Target, a DUF1643 domain-containing protein from Hyphomicrobiales: MSDCGRYRQVMRRWLGEAFPEDYILFIGMNPSTADASVDDPTCAREWTFARREGFSAMVKCNVGDYRATAPKMLTEPGVVAVSPANLPAIREAAKGAGRVVLCHGKLNKALAQAGREIVDTLRADGIDLWCFGTNGDGSPKHPLYLRADTPMVPFS

Starting design, a 68-residue minibinder: QPFDYDEGLKFAKEMKKIQDGYEPSEEEVKKIALEIMELVKKSSDPAGERERMKEYLELMKEDEEEKQ

Computed backbone of the complex, before any changes:
Amino acid sequence: MSDCGRYRQVMRRWLGEAFPEDYILFIGMNPSTADASVDDPTCAREWTFARREGFSAMVKCNVGDYRATAPKMLTEPGVVAVSPANLPAIREAAKGAGRVVLCHGKLNKALAQAGREIVDTLRADGIDLWCFGTNGDGSPKHPLYLRADTPMVPFS
Amino acid sequence: QPFDYDEGLKFAKEMKKIQDGYEPSEEEVKKIALEIMELVKKSSDPAGERERMKEYLELMKEDEEEKQ
């Protein structure tokens, strides 16, 4: 059972009883320690942005689906940062999304290839990608410390 | 343990400098730091979220030094 529950591909947050068809997808770096918590600071910030844009639902996926307390753990011996289920889950979520936002910030080196594969795959699927702007290295900005009025822009 | 106030201000200032590319005002830093510290305090694992943010900031700094 040590591997059971170690990975999380998808988290959802929504208003109302049923999950609506119109939602925004955020793609982060890796899931937080909270199994199904929508209270972690990043998810709480993302929810604020989702609501600002008029969405009543969000989906959260990550470049790596290994549940880690800290990004440094992703490079420890024996850790597989990305399961085979992760990219298919991201593709499925992106296909149904009203908007797909990259907001993972600088990726841990264990995730760099997976990050590139996600972008390439989603673009090949005809998915327009968005972000909150880019850092100096071209990575999409992480949402946690952004002003509430930061616009979403195309990710090139 | 959640952030103490001085640590929260430091993280907010450094993170905004890296992502925004300019020195943030004291008002901007204080506002966002307080908002984030409240979110961390309310989270299910405040100490874990603090460590996650600390390591993320260190990662962002490494990228700046290793950029080619």

The binder's three helices meet a site made mostly of loops. Target L144, Y145 and P41 offer nonpolar surface, while target K141, R147 and R45 form salt bridges with the first two helices. The third runs past target M29, K72 and K106. All structures and binding outcomes here are computed, not measured. Each candidate is compared with the baseline, the best design so far.

## Candidate 1

What does K31T+S44K, in helix 2 and the following loop, do?

Prediction: Affinity increases, making this the baseline. Neither residue at binder position 31 holds a steady contact. Binder S44 grazed target A34, and the lysine only brushes target S37 and D39. Elsewhere, binder F11 and Y56 gain contact with target Y145, so the benefit may be indirect.

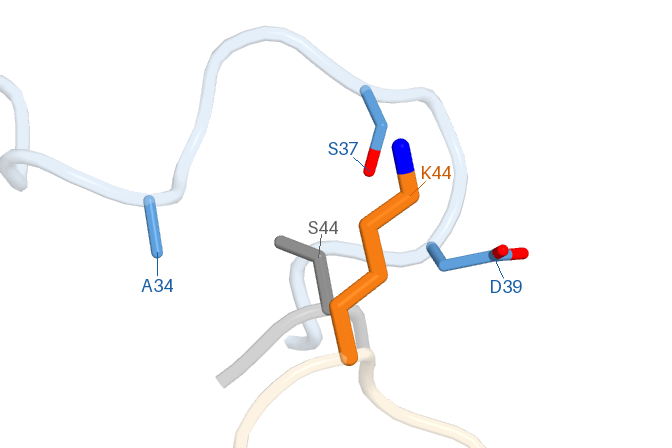
S44K near target A34, S37 and D39, with the old side chain gray, the new one orange and target residues blue. Only one of the repeated predictions is pictured each time, with dashes for its possible hydrogen bonds; the discussion ignores those that don't recur across predictions.

## Candidate 2

How does Q19G+Y56W, in helices 1 and 3, fare?

Prediction: Affinity decreases sharply, and no reliable binding arrangement emerges. Binder Q19 lay against target K141, while binder Y56 touched target M29, G105, H142 and Y145 and hydrogen-bonded to the K106 backbone. Glycine may loosen the helix, or tryptophan may overfill the space.

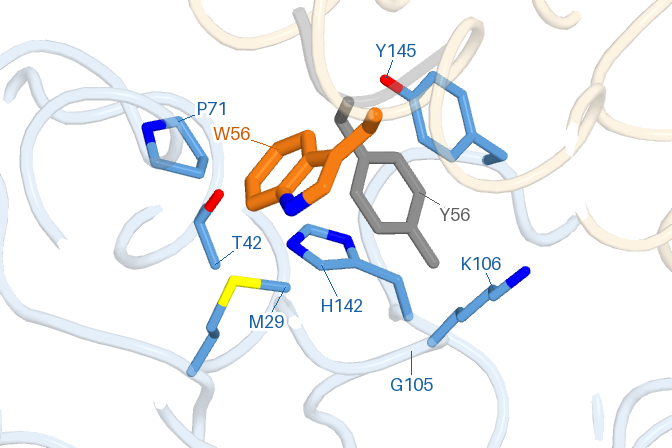
Y56W among target M29, K106, H142 and Y145.

## Candidate 3

What if two acids in helices 1 and 3 are replaced, with D20H+E55K?

Prediction: There is a large decrease in affinity, and the model cannot place the binder with confidence. Binder D20 formed a salt bridge with target K141, and binder E55 rested against target A70, P71 and K72. Both mutations remove negative charge beside a lysine, a plausible cost.

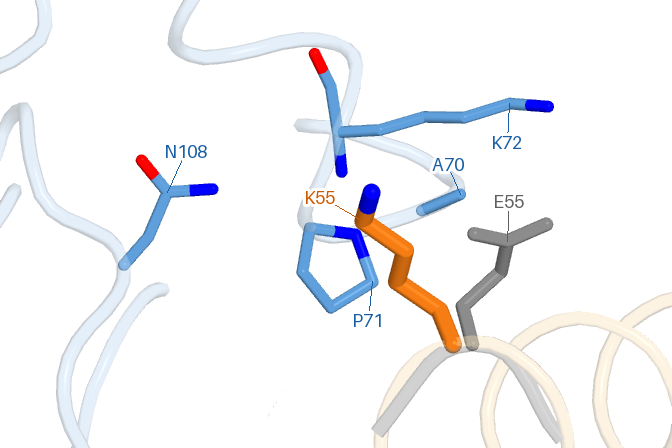
E55K, laid onto the earlier design's pose, near target A70, P71 and K72.

## Candidate 4

What comes of I18L+Q19E in helix 1?

Prediction: Affinity increases, and both mutations join the baseline. Binder position 18 has no steady contact before or after. Binder E19 trades glutamine's contact with target K141 for light touches along the surrounding loops, including N135 and H142. An acid may suit the nearby lysine, though no firm new bond here explains the gain.

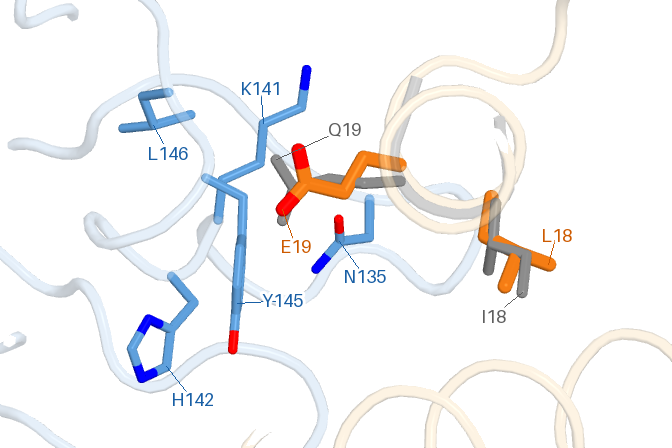
I18L+Q19E beside target N135, K141, H142 and Y145.

## Candidate 5

How does M15V+L59Y, in helices 1 and 3, compare?

Prediction: Affinity decreases steeply. Binder V15 keeps methionine's contact with target Y145. Binder L59 lay against target K106 and N108, whereas the tyrosine hydrogen-bonds to the backbone of target L107 and N108. Meanwhile, binder E28 and I32 lose contact with target R147, so the new bonds may come at a price on helix 2.

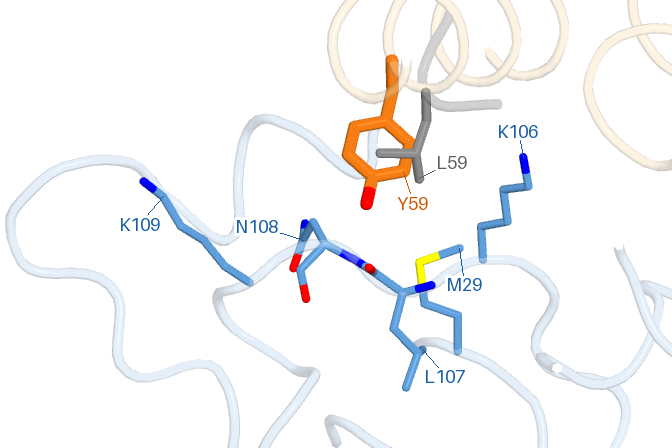
L59Y beside target K106, L107 and N108.

## Candidate 6

What happens with R52E+M53Y, neighbors in helix 3?

Prediction: A large decrease in affinity follows. Binder R52 hydrogen-bonded to the backbone of target T69; the glutamate gives that up and sits near target D40, a like charge. Binder Y53 keeps methionine's contacts with target L144 and Y145, adding P41 and a hydrogen bond to Y145 involving the backbone. These additions apparently cannot offset the losses, which include binder K16's bond to target Y145.

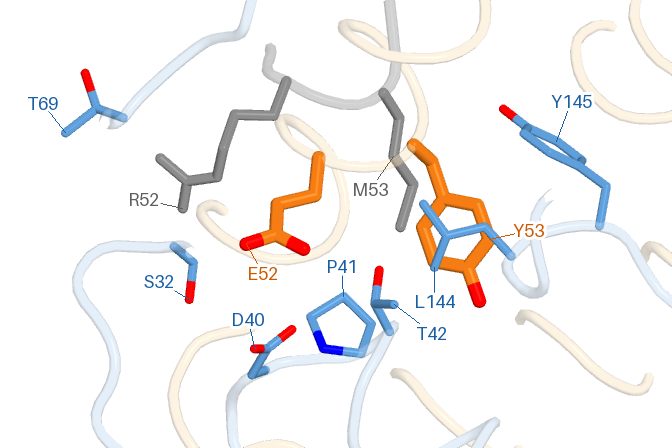
R52E+M53Y near target D40, P41, T69, L144 and Y145.

## Candidate 7

What about R52E+M53Y+L59Y, all in helix 3?

Prediction: Affinity is about unchanged, so the baseline stays. The binder shifts, and its Y59 reaches target M29 and P71 while hydrogen-bonding to the backbone of K106 and N108. Binder Y53 bonds to the target L144 backbone, and E52 remains near target D40. Only L59Y separates this from candidate 6, so it helps considerably in this setting.

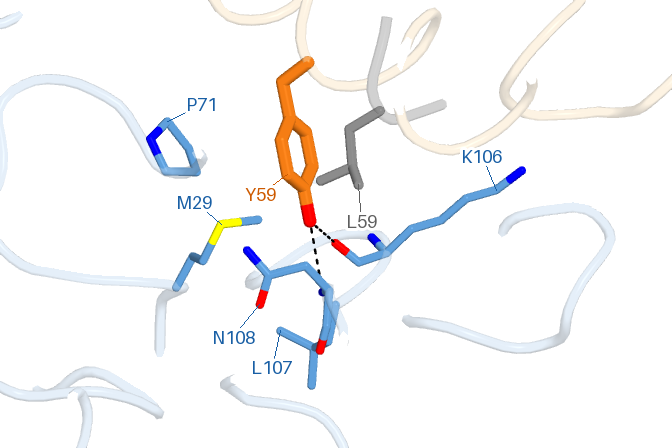
L59Y among target M29, P71, K106 and N108.

## Candidate 8

How does L39I+L59Y, in helices 2 and 3, turn out?

Prediction: Affinity decreases greatly. Binder L39 only skimmed target P41, A44, R45 and L144; isoleucine settles against L144 and Y145. The binder shifts, and Y59 again bonds to the backbone of target K106 and N108, but binder K16 loses its bond to target Y145. The tyrosine's bonds alone evidently do not ensure a gain.

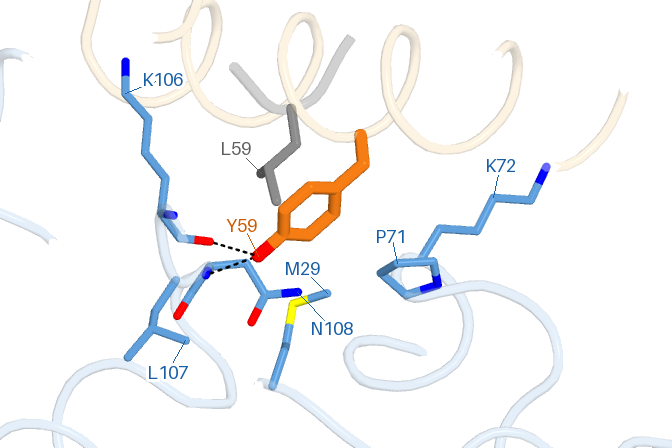
L59Y near target M29, P71, K106 and N108.

## Candidate 9

What is the effect of S43G+E55T, in the second loop and helix 3?

Prediction: Affinity shows a large decrease. Binder S43 touched target P41, whereas glycine just grazes target D39. Binder T55 contacts target A70 and P71 but cannot keep glutamate's salt bridge to K72. Either loss could be responsible.

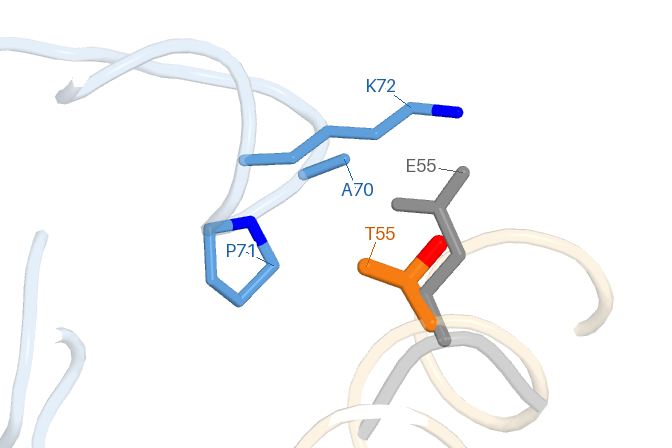
E55T beside target A70, P71 and K72.

## Candidate 10

Where does M15V+M53Y+L59Y, across helices 1 and 3, lead?

Prediction: Affinity increases, and all three mutations enter the baseline. The binder shifts, with V15 still against target Y145. Binder Y53 lies on target L144 and Y145, gaining a hydrogen bond to the latter. Binder Y59 spans target M29, P71, K106 and N108, bonding to the last two through their backbone.

Adding M53Y is the only difference from candidate 5. Together with candidate 7, this suggests that the two tyrosines work as a pair, each offering a broad ring and hydrogen bonding to a loop-rich surface.

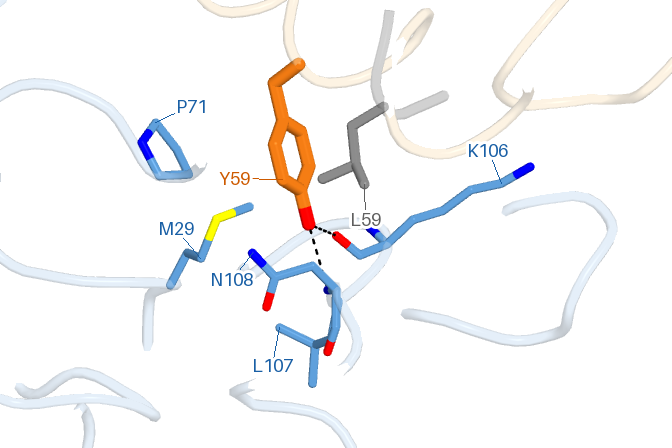
L59Y with target M29, P71, K106 and N108.

## Candidate 11

What does E55W+Y59F do to helix 3?

Prediction: Affinity decreases. Binder E55 now only brushed target T69, and tryptophan gains contact with P71. Binder F59 still touches target M29 and P71 but loses K106 and N108, including both backbone hydrogen bonds. The missing hydroxyl is a likely cause, though the tryptophan may contribute.

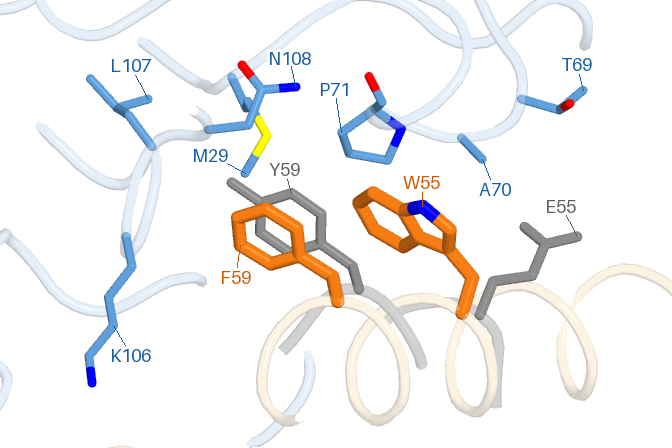
E55W+Y59F near target P71, K106 and N108.

## Candidate 12

How does G21E+I32V, in the first loop and helix 2, fare?

Prediction: Affinity decreases sharply, with no dependable placement of the binder. Binder I32 sat against target Y145 and R147, and the smaller valine may underfill that space. Binder G21 had no steady contact, but glycine's flexibility may let the loop turn.

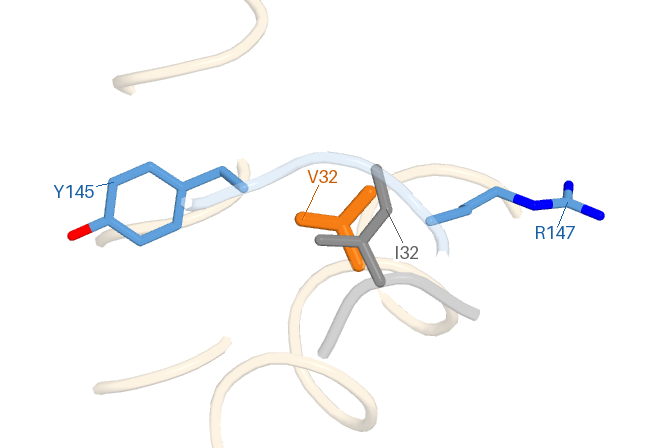
I32V beside target Y145 and R147.

## Candidate 13

What follows from shortening side chains in helices 2 and 3 with E28D+E49A?

Prediction: An increase in affinity makes this the baseline. Binder E28 had no steady contact, while aspartate forms a salt bridge with target R147. Binder A49 retains little of glutamate's contact with target P41, and binder L39 now meets that proline. The bridge may help, as may removing an acid near target D40.

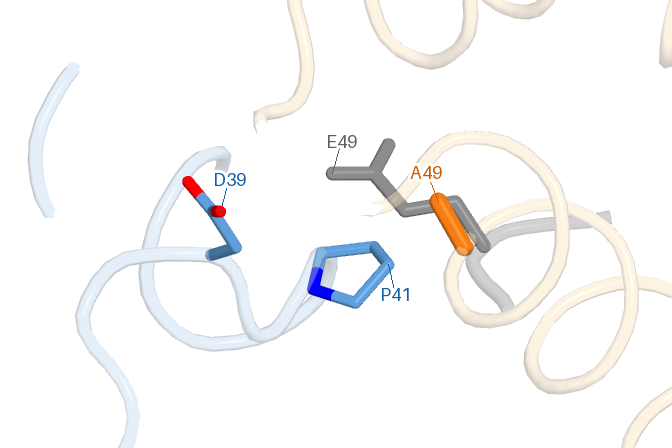
E49A near target D39 and P41.

## Candidate 14

What about G21E+I32V+K41E, in the first loop and helix 2?

Prediction: Affinity decreases by a wide margin, and the modelled complex is unreliable. Binder K41, like G21, had no steady contact, while I32 still met target Y145 and R147. The pair shared with candidate 12 is suspect, but its two mutations remain unseparated.

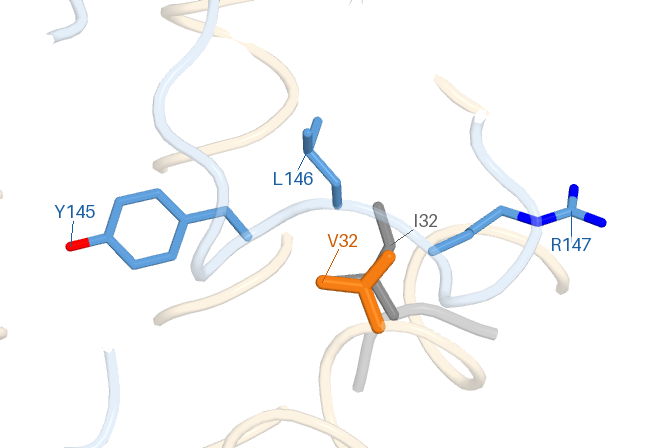
I32V near target Y145, L146 and R147.

## Candidate 15

How does Y22K+R52E, in the first loop and helix 3, compare?

Prediction: Affinity holds about level, and the baseline stands. Binder position 22 makes no steady contact either way. Binder E52 keeps arginine's contact with target P41 and adds hydrogen bonds to T42, which may balance the repulsion from target D40.

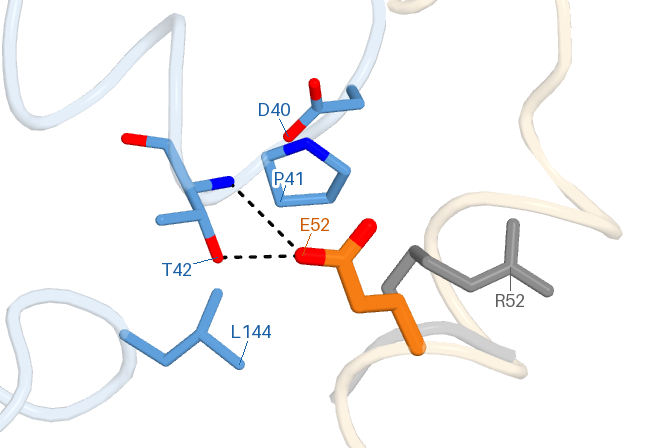
R52E among target D40, P41 and T42.

## Candidate 16

What if helix 3 takes Y56S+Y59T+D63F?

Prediction: Affinity decreases substantially. Binder Y56 covered target H142, L144 and Y145; serine scarcely reaches the last two. Binder T59 keeps only target P71 and loses the backbone bonds. Binder F63 meets target K106 and N108, where aspartate made little contact, but this seems a poor exchange for two tyrosines.

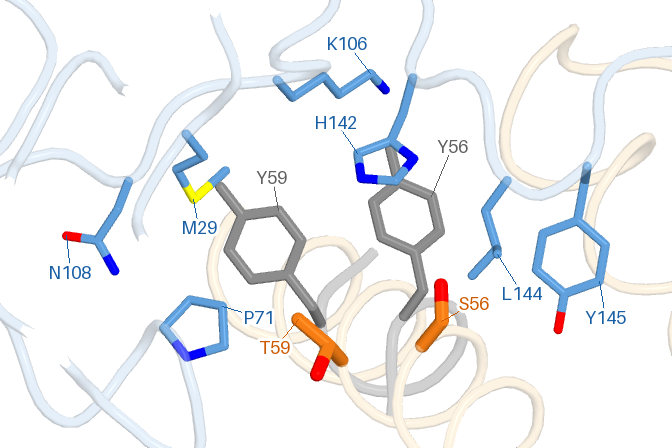
Y56S+Y59T near target P71, K106, H142 and Y145.

## Candidate 17

What comes of F11M+R52E, in helices 1 and 3?

Prediction: Affinity barely changes, and neither mutation is kept. Binder M11 takes over phenylalanine's contact with target Y145, suggesting that a ring is optional here. Binder E52 again bonds to target T42 while sitting near D40.

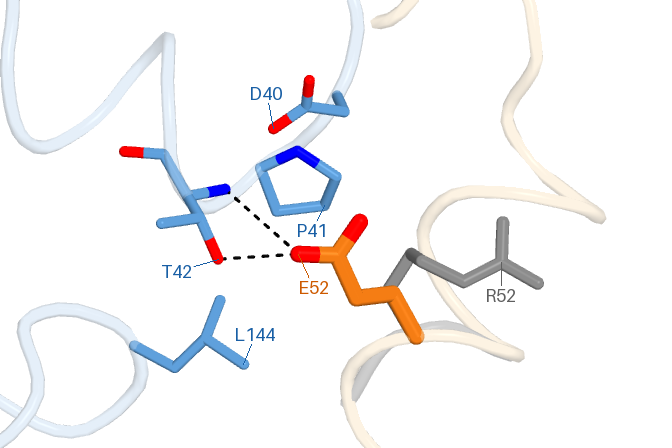
R52E beside target D40, P41 and T42.

## What this target wants

The best design is candidate 13: QPFDYDEGLKFAKEVKKLEDGYEPSEEDVKTIALEIMELVKKSKDPAGARERYKEYLEYMKEDEEEKQ

It carries M15V+I18L+Q19E+E28D+K31T+S44K+E49A+M53Y+L59Y. Its modelled interface is confident, and its predicted affinity is far above that of the starting design.

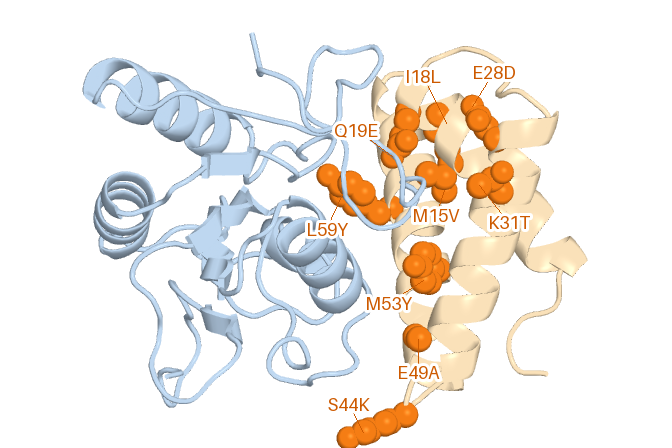
The final complex, with the target pale blue, the binder pale orange and side chains that differ from the start as orange spheres.

The predictions favor surrounding target Y145 with nonpolar and aromatic side chains, here at binder positions 11, 15, 32, 36, 53 and 56. They favor tyrosines at binder 53 and 59 together, bonding to the target backbone at L144 and at K106 and N108. Around this core, the favored design sets acids against basic residues: binder E19 and D20 with target K141, binder D28 with target R147, and binder E35 with target R45. Binder positions 11, 22 and 52 appear more tolerant in the final setting.

The predictions argue against introducing either tyrosine without the other, replacing binder Y56 or Y59, and combining G21E with I32V. Candidates that replaced binder D20 or E55 also lost predicted affinity. Because mutations came in groups, these cautions apply most firmly to the combinations tried.